The target is a YxiF family protein from Paenibacillus, or possibly one domain of it.

Target sequence: MKDRKGKLQELLLQREIRAERSKLKELYLNYYHLNICDEQFMDFNESNELKRKGYEQVFKKDSIVCTEYREVLNWVGVNYSQLKLLVDEQVVLFHMDNISGGILLSLELIFHNILGIDTVLPADLLVIDKDLEYGFCIEVEEHNYLITSWGLPCPE

Starting minibinder, 66 residues: KKKLSREELKEKAKELLEIYLKLKDEMSPEEIVKKFAEAIDDRPDKSSVRKLLYLLEYYIEKAKKQ

Predicted complex (target, then binder):
């Protein structure tokens, strides 16, 4: 056993994770019209490792710069039509302003319910296949959005 | 709190890499990023701090391959 301070910090972390998951469940129900179960949340430590690997892909690649969310919607529409064979696949979605862990969802739900609405994203969304074969990230900057993807079929 | 752009994150991560390489036995990458985030008036938001840490760790890994 390390020490009492380390145990207290772990208990406080788990409490925060539970609170953040509750916030996401409420967000999903109210804004995305999706019921998210506890079983859809990836473990916190696995999530951190997958996020790290995902951002390694993001940092290596050029991005599409979008000055308005409508340009993100255009990207979503093109990719939704091209990815018909993948849309039922389960992938992991991360909200980078939340520590709840990744959410296991289909690409269809992500494109349709989450990204396919006209909205303002508060923080990055990172979507990764569990085997790290493909993914994308919508990075939120002060005045624009950046879209980075890898392993996806080329649109059109 | 402020969102850092990808270019701002890259610039800062390169600066923090130099600090890390000089002090690695004394400070972890996480500690270095935390001190940076605490030290500036216009503090970066939590997602920017997390991205900065991931980028710093990536640069550290690249530096070890050299």
């Amino acid at each position: 056993m390390k020490d009492r301070k380390g145990k207290l910090q772990e208990l406080l972390l788990q409490r925060e994770i539970r609170a953040e998951r509750s916030k996401l469940k409420e967000l999903y129900l109210n804004y995305y019209h999706l019921n998210i179960c506890d079983e859809q949340f990836m473990d916190f430590n696995e999530s951190n490792e997958l996020k790290r690997k995902g951002y390694e892909q993001v940092f290596k690649k050029d991005s599409i710069v979008c000055t308005e969310y409508r340009e993100v919607l255009n990207w979503v529409g093109v990719n939704y039509s091209q990815l018909k064979l993948l849309v039922d696949e389960q992938v992991v979605l991360f909200h980078m302003d939340n520590i709840s862990g990744g959410i296991l969802l289909s690409l269809e739900l992500i494109f349709h319910n989450i990204l396919g609405i006209d909205t303002v994203l508060p923080a990055d969304l990172l979507v990764i296949d569990k085997d790290l074969e493909y993914g994308f990230c919508i990075e939120v900057e002060e005045h624009n959005y950046l879209i980075t993807s890898w392993g996806l079929p080329c649109p059109e | 709190k402020k969102k850092l752009s990808r270019e701002e994150l890259k610039e800062k991560a390169k600066e923090l890499l130099e600090i890390y390489l000089k002090l690695k036995d004394e400070m972890s990458p996480e500690e270095i990023v935390k001190k940076f985030a605490e030290a500036i008036d216009d503090r970066p938001d939590k997602s920017s701090v997390r991205k900065l840490l991931y980028l710093l760790e990536y640069y550290i890994e690249k530096a070890k391959k050299q």

The site spans a helix, strands and loops. The target helix presents aromatic Y55 and F59 among charged K51, R52 and E56, while the strands and loops supply M96 and the acidic D124 and E139. The starting binder lays helix 3 across this surface and reaches in with K3 from a loop and R6 from helix 1.

All structures and binding effects described here are computed predictions, not measurements. Each candidate is made from, and compared with, the best design so far, called the reference.

## Candidate 1: R6N

With R6N, predicted affinity decreases sharply. Binder R6 forms a salt bridge with target E139 and hydrogen bonds to T148 and the backbone of V58 and K61. The variant cannot be placed reliably, but asparagine, short and neutral, probably cannot maintain this network.

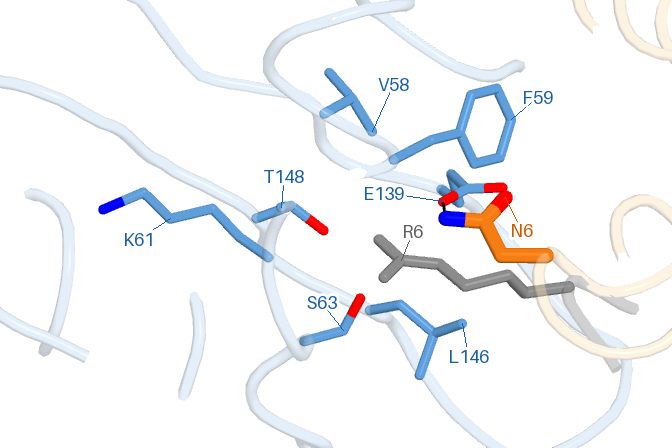
R6N near target V58, K61 and E139, with the old side chain gray, the new one orange and target residues blue. Throughout, dashed lines are the polar contacts of just the one model drawn; the text counts only contacts that most of the models share.

## Candidate 2: R6Y+R50G+L55E

The combination R6Y+R50G+L55E ranks far lower. It replaces the R6 side chain along with two on helix 3: R50, which lies against target M96, and L55, which meets target F59. The model finds no dependable arrangement, and the loss cannot be assigned to one replacement.

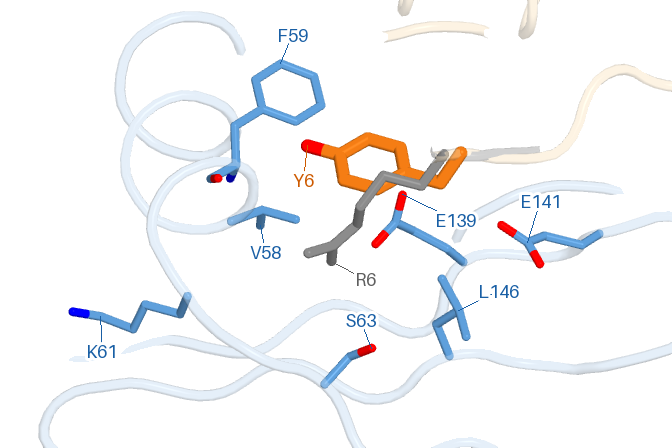
R6Y, laid onto the earlier design's pose, near target V58, K61 and E139.

## Candidate 3: Y54W

Y54W makes the design less likely to bind, by the model. On helix 3, binder Y54 nestles against target K51, R52 and Y55. Tryptophan's larger ring may fit poorly there, although the variant's placement is uncertain.

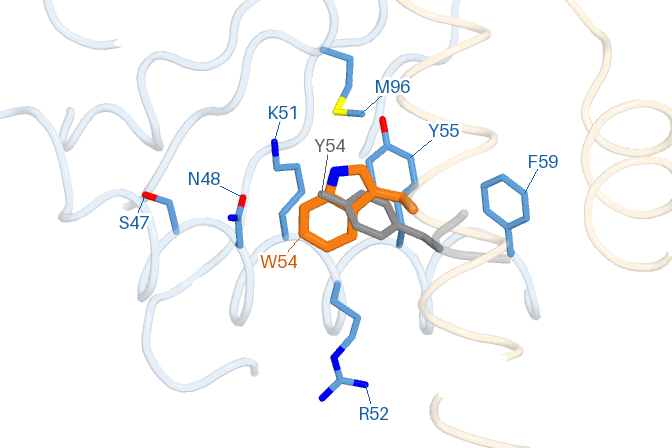
Y54W beside target K51, R52 and Y55.

## Candidate 4: R6K

Predicted affinity increases with R6K. Lysine gives up the bonds to target E139 and T148, among others, but keeps the one to the K61 backbone, adds one to S63 and rests against L146. Meanwhile, binder K3 gains a salt bridge to target D124 and shifts its backbone partner from P122 to V140. A long, positive side chain with a smaller tip appears to suit this spot. R6K is carried forward.

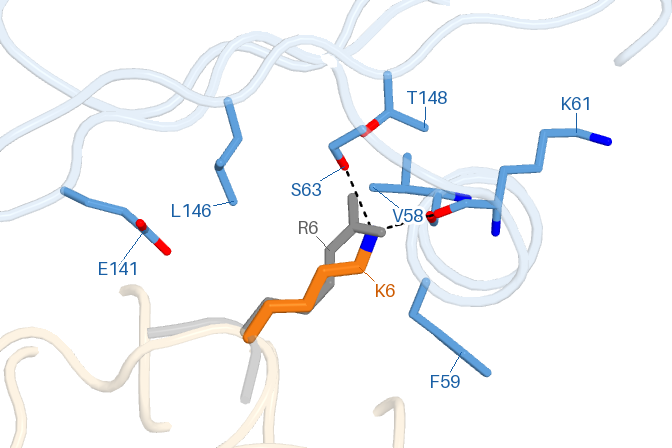
R6K among target K61, S63 and L146.

## Candidate 5: D25G+K46R+L55G

Together, D25G+K46R+L55G rank better. On helix 3, R46 preserves lysine's contact with target D97, and its guanidinium group, able to serve several partners, accompanies a new salt bridge to E20 and a hydrogen bond to the D97 backbone. G55 nearly loses touch with target F59, but binder K10 and Y59 now lean on that ring, perhaps using the vacated space. Loop position 25 has no steady contact either way, and binder Y54 loses a hydrogen bond to target N48. No replacement can be credited alone, and all three enter the reference.

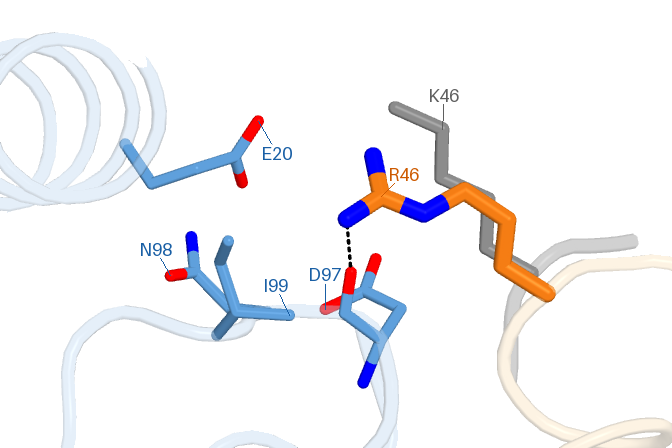
K46R with target E20, D97, N98 and I99.

## Candidate 6: E57H

The modelled interaction gets weaker with E57H. In the reference, this helix 3 glutamate only grazes target R52, and histidine likewise just brushes E56. Lost attraction to R52 is possible, but such faint contacts explain little.

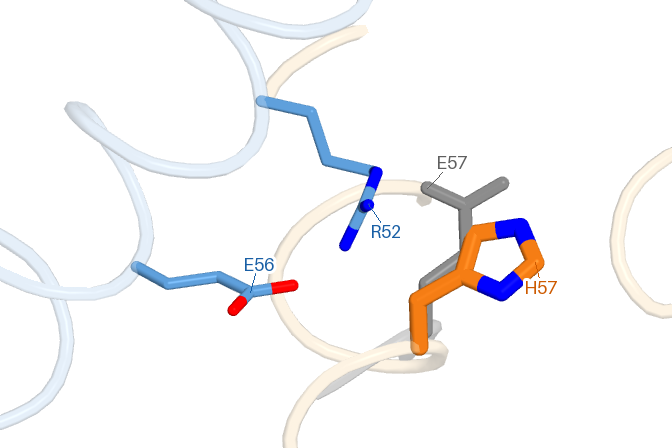
E57H near target R52 and E56.

## Candidate 7: Y54F

Y54F ranks lower than the reference. Phenylalanine lacks the hydroxyl but meets the same target residues, K51, R52, Y55 and M96, so the contacts do not account for the decline.

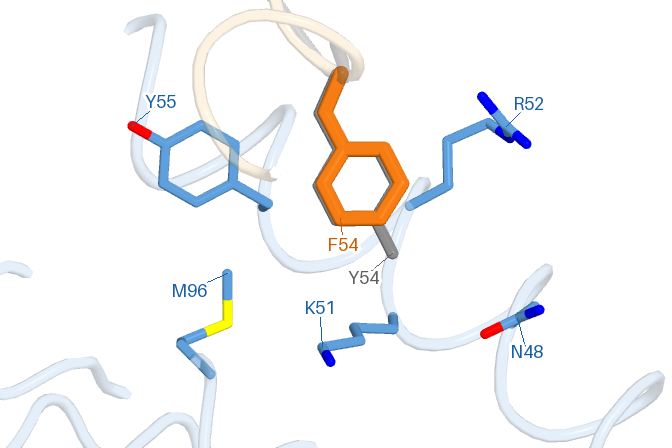
Y54F beside target K51, R52, Y55 and M96.

## Candidate 8: R50T

By the model, R50T makes binding more likely. Arginine only skims target M96 and I99, and the smaller, neutral threonine is similarly marginal against target K51 and M96. These contacts offer no clear reason for the gain. R50T joins the reference.

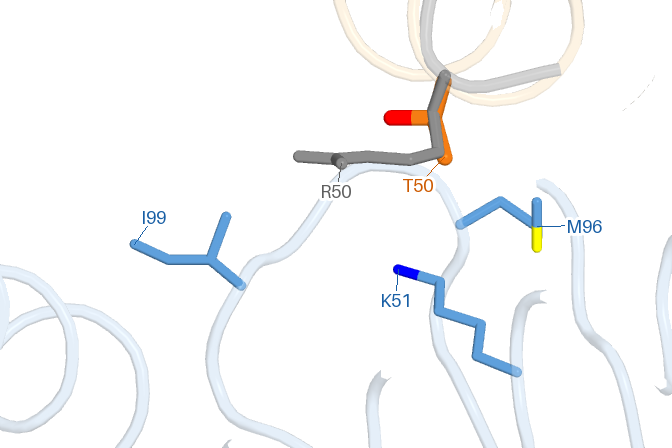
R50T near target K51, M96 and I99.

## Candidate 9: Y54N

Y54N brings a large decrease in predicted affinity. Asparagine still meets target R52 and Y55 but no longer K51 or M96. Binder T50 and E57 settle against target K51 and R52 respectively, while binder K51 loses its packing against E139. The likely cost is the broad aromatic surface, which a small amide cannot supply.

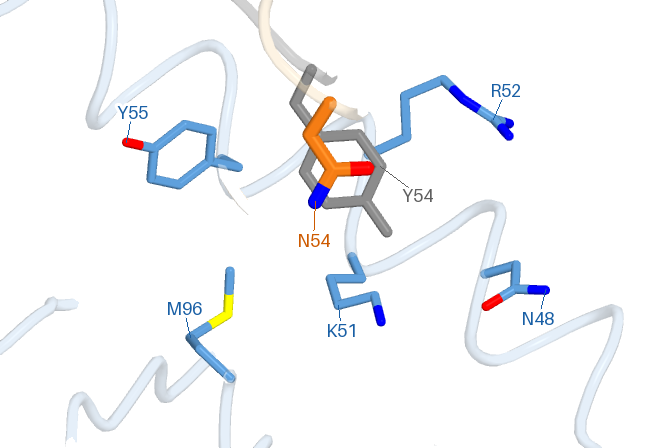
Y54N with target K51, R52, Y55 and M96.

## Candidate 10: R43V

The replacement R43V ranks worse. Neither side chain at this binder loop position holds a steady contact with the target, so the interface leaves the result unexplained. An effect on loop shape or overall charge is conceivable.

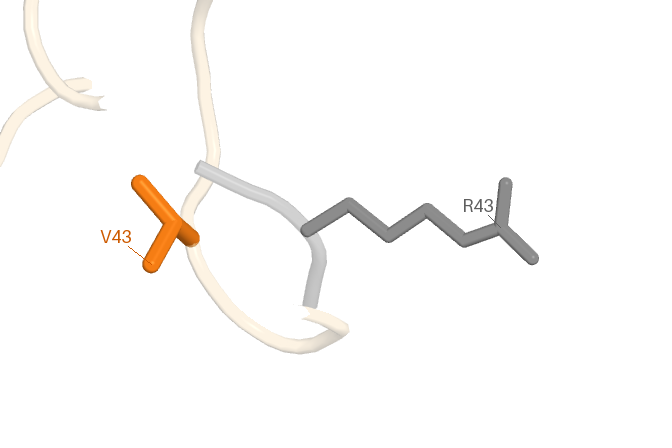
R43V, with no target residue close enough to be drawn.

## Candidate 11: Y58E

With Y58E, the modelled interaction gets much weaker. Binder Y58, on helix 3, spreads over target E56, F59 and K60. Glutamate retains only E56, a neighbor of the same charge. Lost packing and added repulsion probably both contribute.

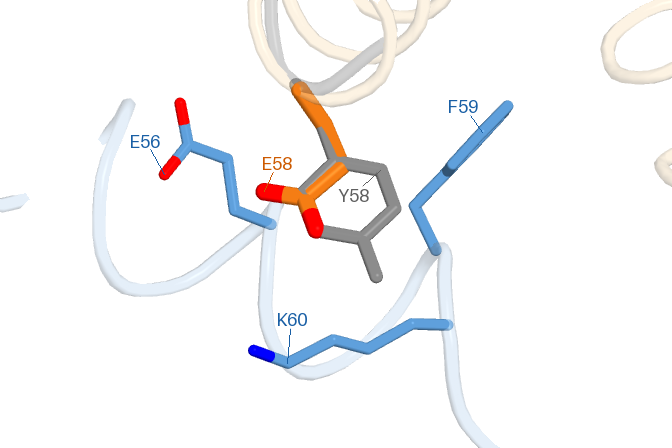
Y58E beside target E56, F59 and K60.

## Candidate 12: K6Q+G55W+E61Y

K6Q+G55W+E61Y ranks far worse. Q6 forms a hydrogen bond to target E139 but lacks lysine's bonds to S63 and the backbone of V58 and K61. W55 presses against target F59, while binder K10 loses that contact, possibly through crowding. Y61 has no lasting contact where glutamate paired with target R52, and binder R46 lets go of target D97. The three replacements' effects cannot be separated.

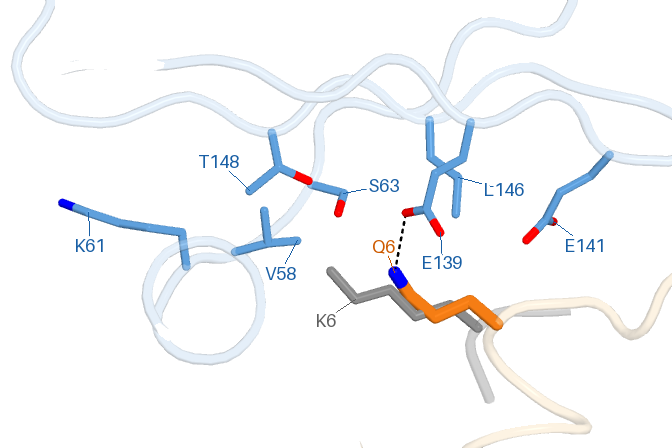
K6Q among target V58, K61, S63 and E139.

## Candidate 13: E61K

Predicted affinity is essentially unchanged by E61K. On helix 3, binder E61 forms a salt bridge with target R52 but sits near the like-charged E56. Lysine pairs with E56 instead, and binder E57 takes over R52. Among other shifts, binder S47 loses its hydrogen bond to target D124. Gains and losses seem to cancel, and the reference keeps E61.

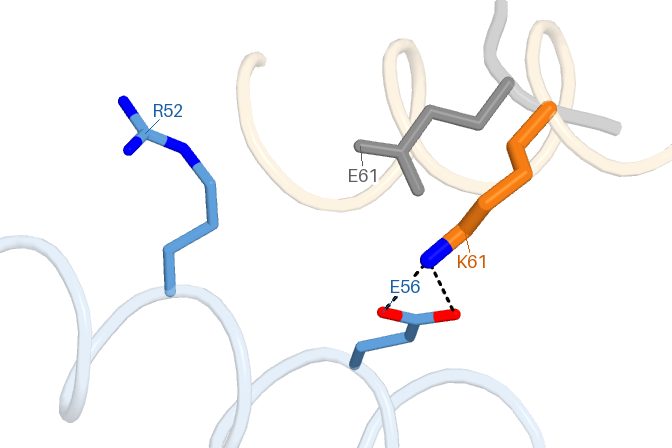
E61K near target R52 and E56.

## Candidate 14: Y54F

Y54F, now made in a reference carrying T50, ranks about the same and is not adopted. The ring stays against target K51, R52 and Y55 but leaves M96. The contacts do not show why this replacement is tolerated here and costly earlier.

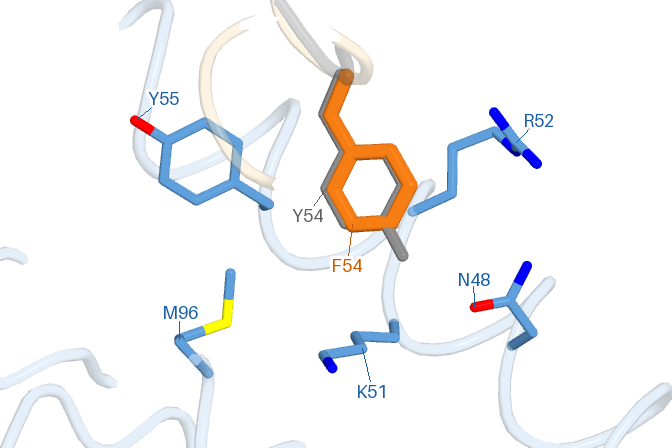
Y54F with target N48, K51, R52, Y55 and M96.

## Candidate 15: S47A

The modelled interaction holds level with S47A. Like serine, alanine at this helix 3 position rests on target M96 and D97. The hydrogen bond to target D124 disappears, as does binder R46's packing against D97, suggesting that neither is essential. The reference retains S47.

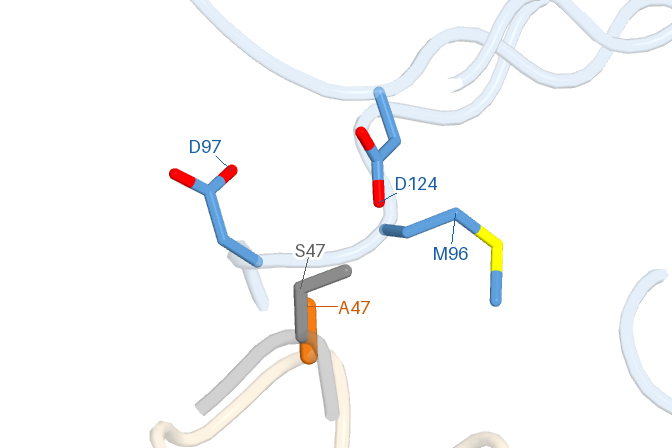
S47A beside target M96, D97 and D124.

## Candidate 16: K65A

K65A leaves the ranking much as it was, and the reference stands. This fits a position at the end of helix 3 where neither lysine nor alanine steadily engages the target.

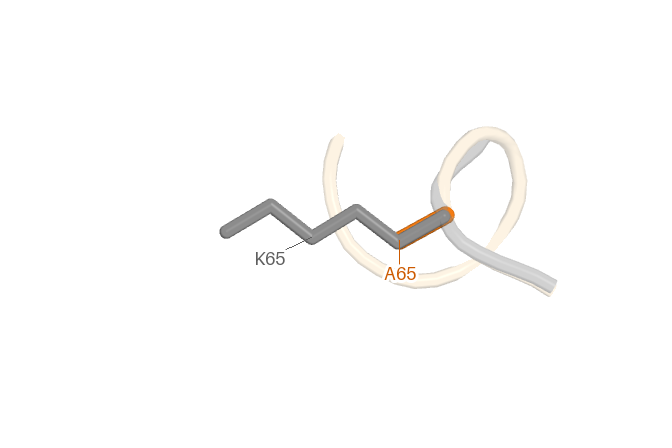
K65A, with no target residue near enough to appear.

## What the target wants

The best design is candidate 8, which carries R6K+D25G+K46R+R50T+L55G. It ranks far higher than the start, and its interface is predicted with confidence.

Final sequence: KKKLSKEELKEKAKELLEIYLKLKGEMSPEEIVKKFAEAIDDRPDRSSVTKLLYGLEYYIEKAKKQ

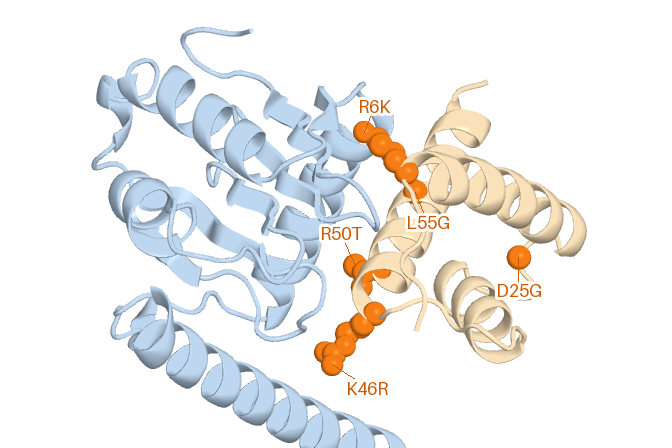
The final complex, with the target pale blue, the binder pale orange and side chains that differ from the start as orange spheres.

The predictions favor a long, positive side chain at binder position 6, with lysine the best of those tried, reaching target S63 and the backbone of V58 and K61. The favored design also sets positive residues against the target's acids: binder K3 with D124, R46 with E20, and K51 with D124 and E139, although none of these is tested alone.

Against the target helix, the predictions favor aromatic rings at binder positions 54 and 58. Tyrosine serves at both, and phenylalanine at 54 is at best its equal. Threonine is preferred to arginine at 50. Glycine at 55 may let binder K10 and Y59 reach target F59, but that evidence comes only from combined replacements.

The changes to avoid, by the model, are above all asparagine at 6 or 54 and glutamate at 58, followed by Y54W, E57H and R43V. There is more freedom at 47 and 65, which accept alanine, and at 61, which accepts glutamate or lysine.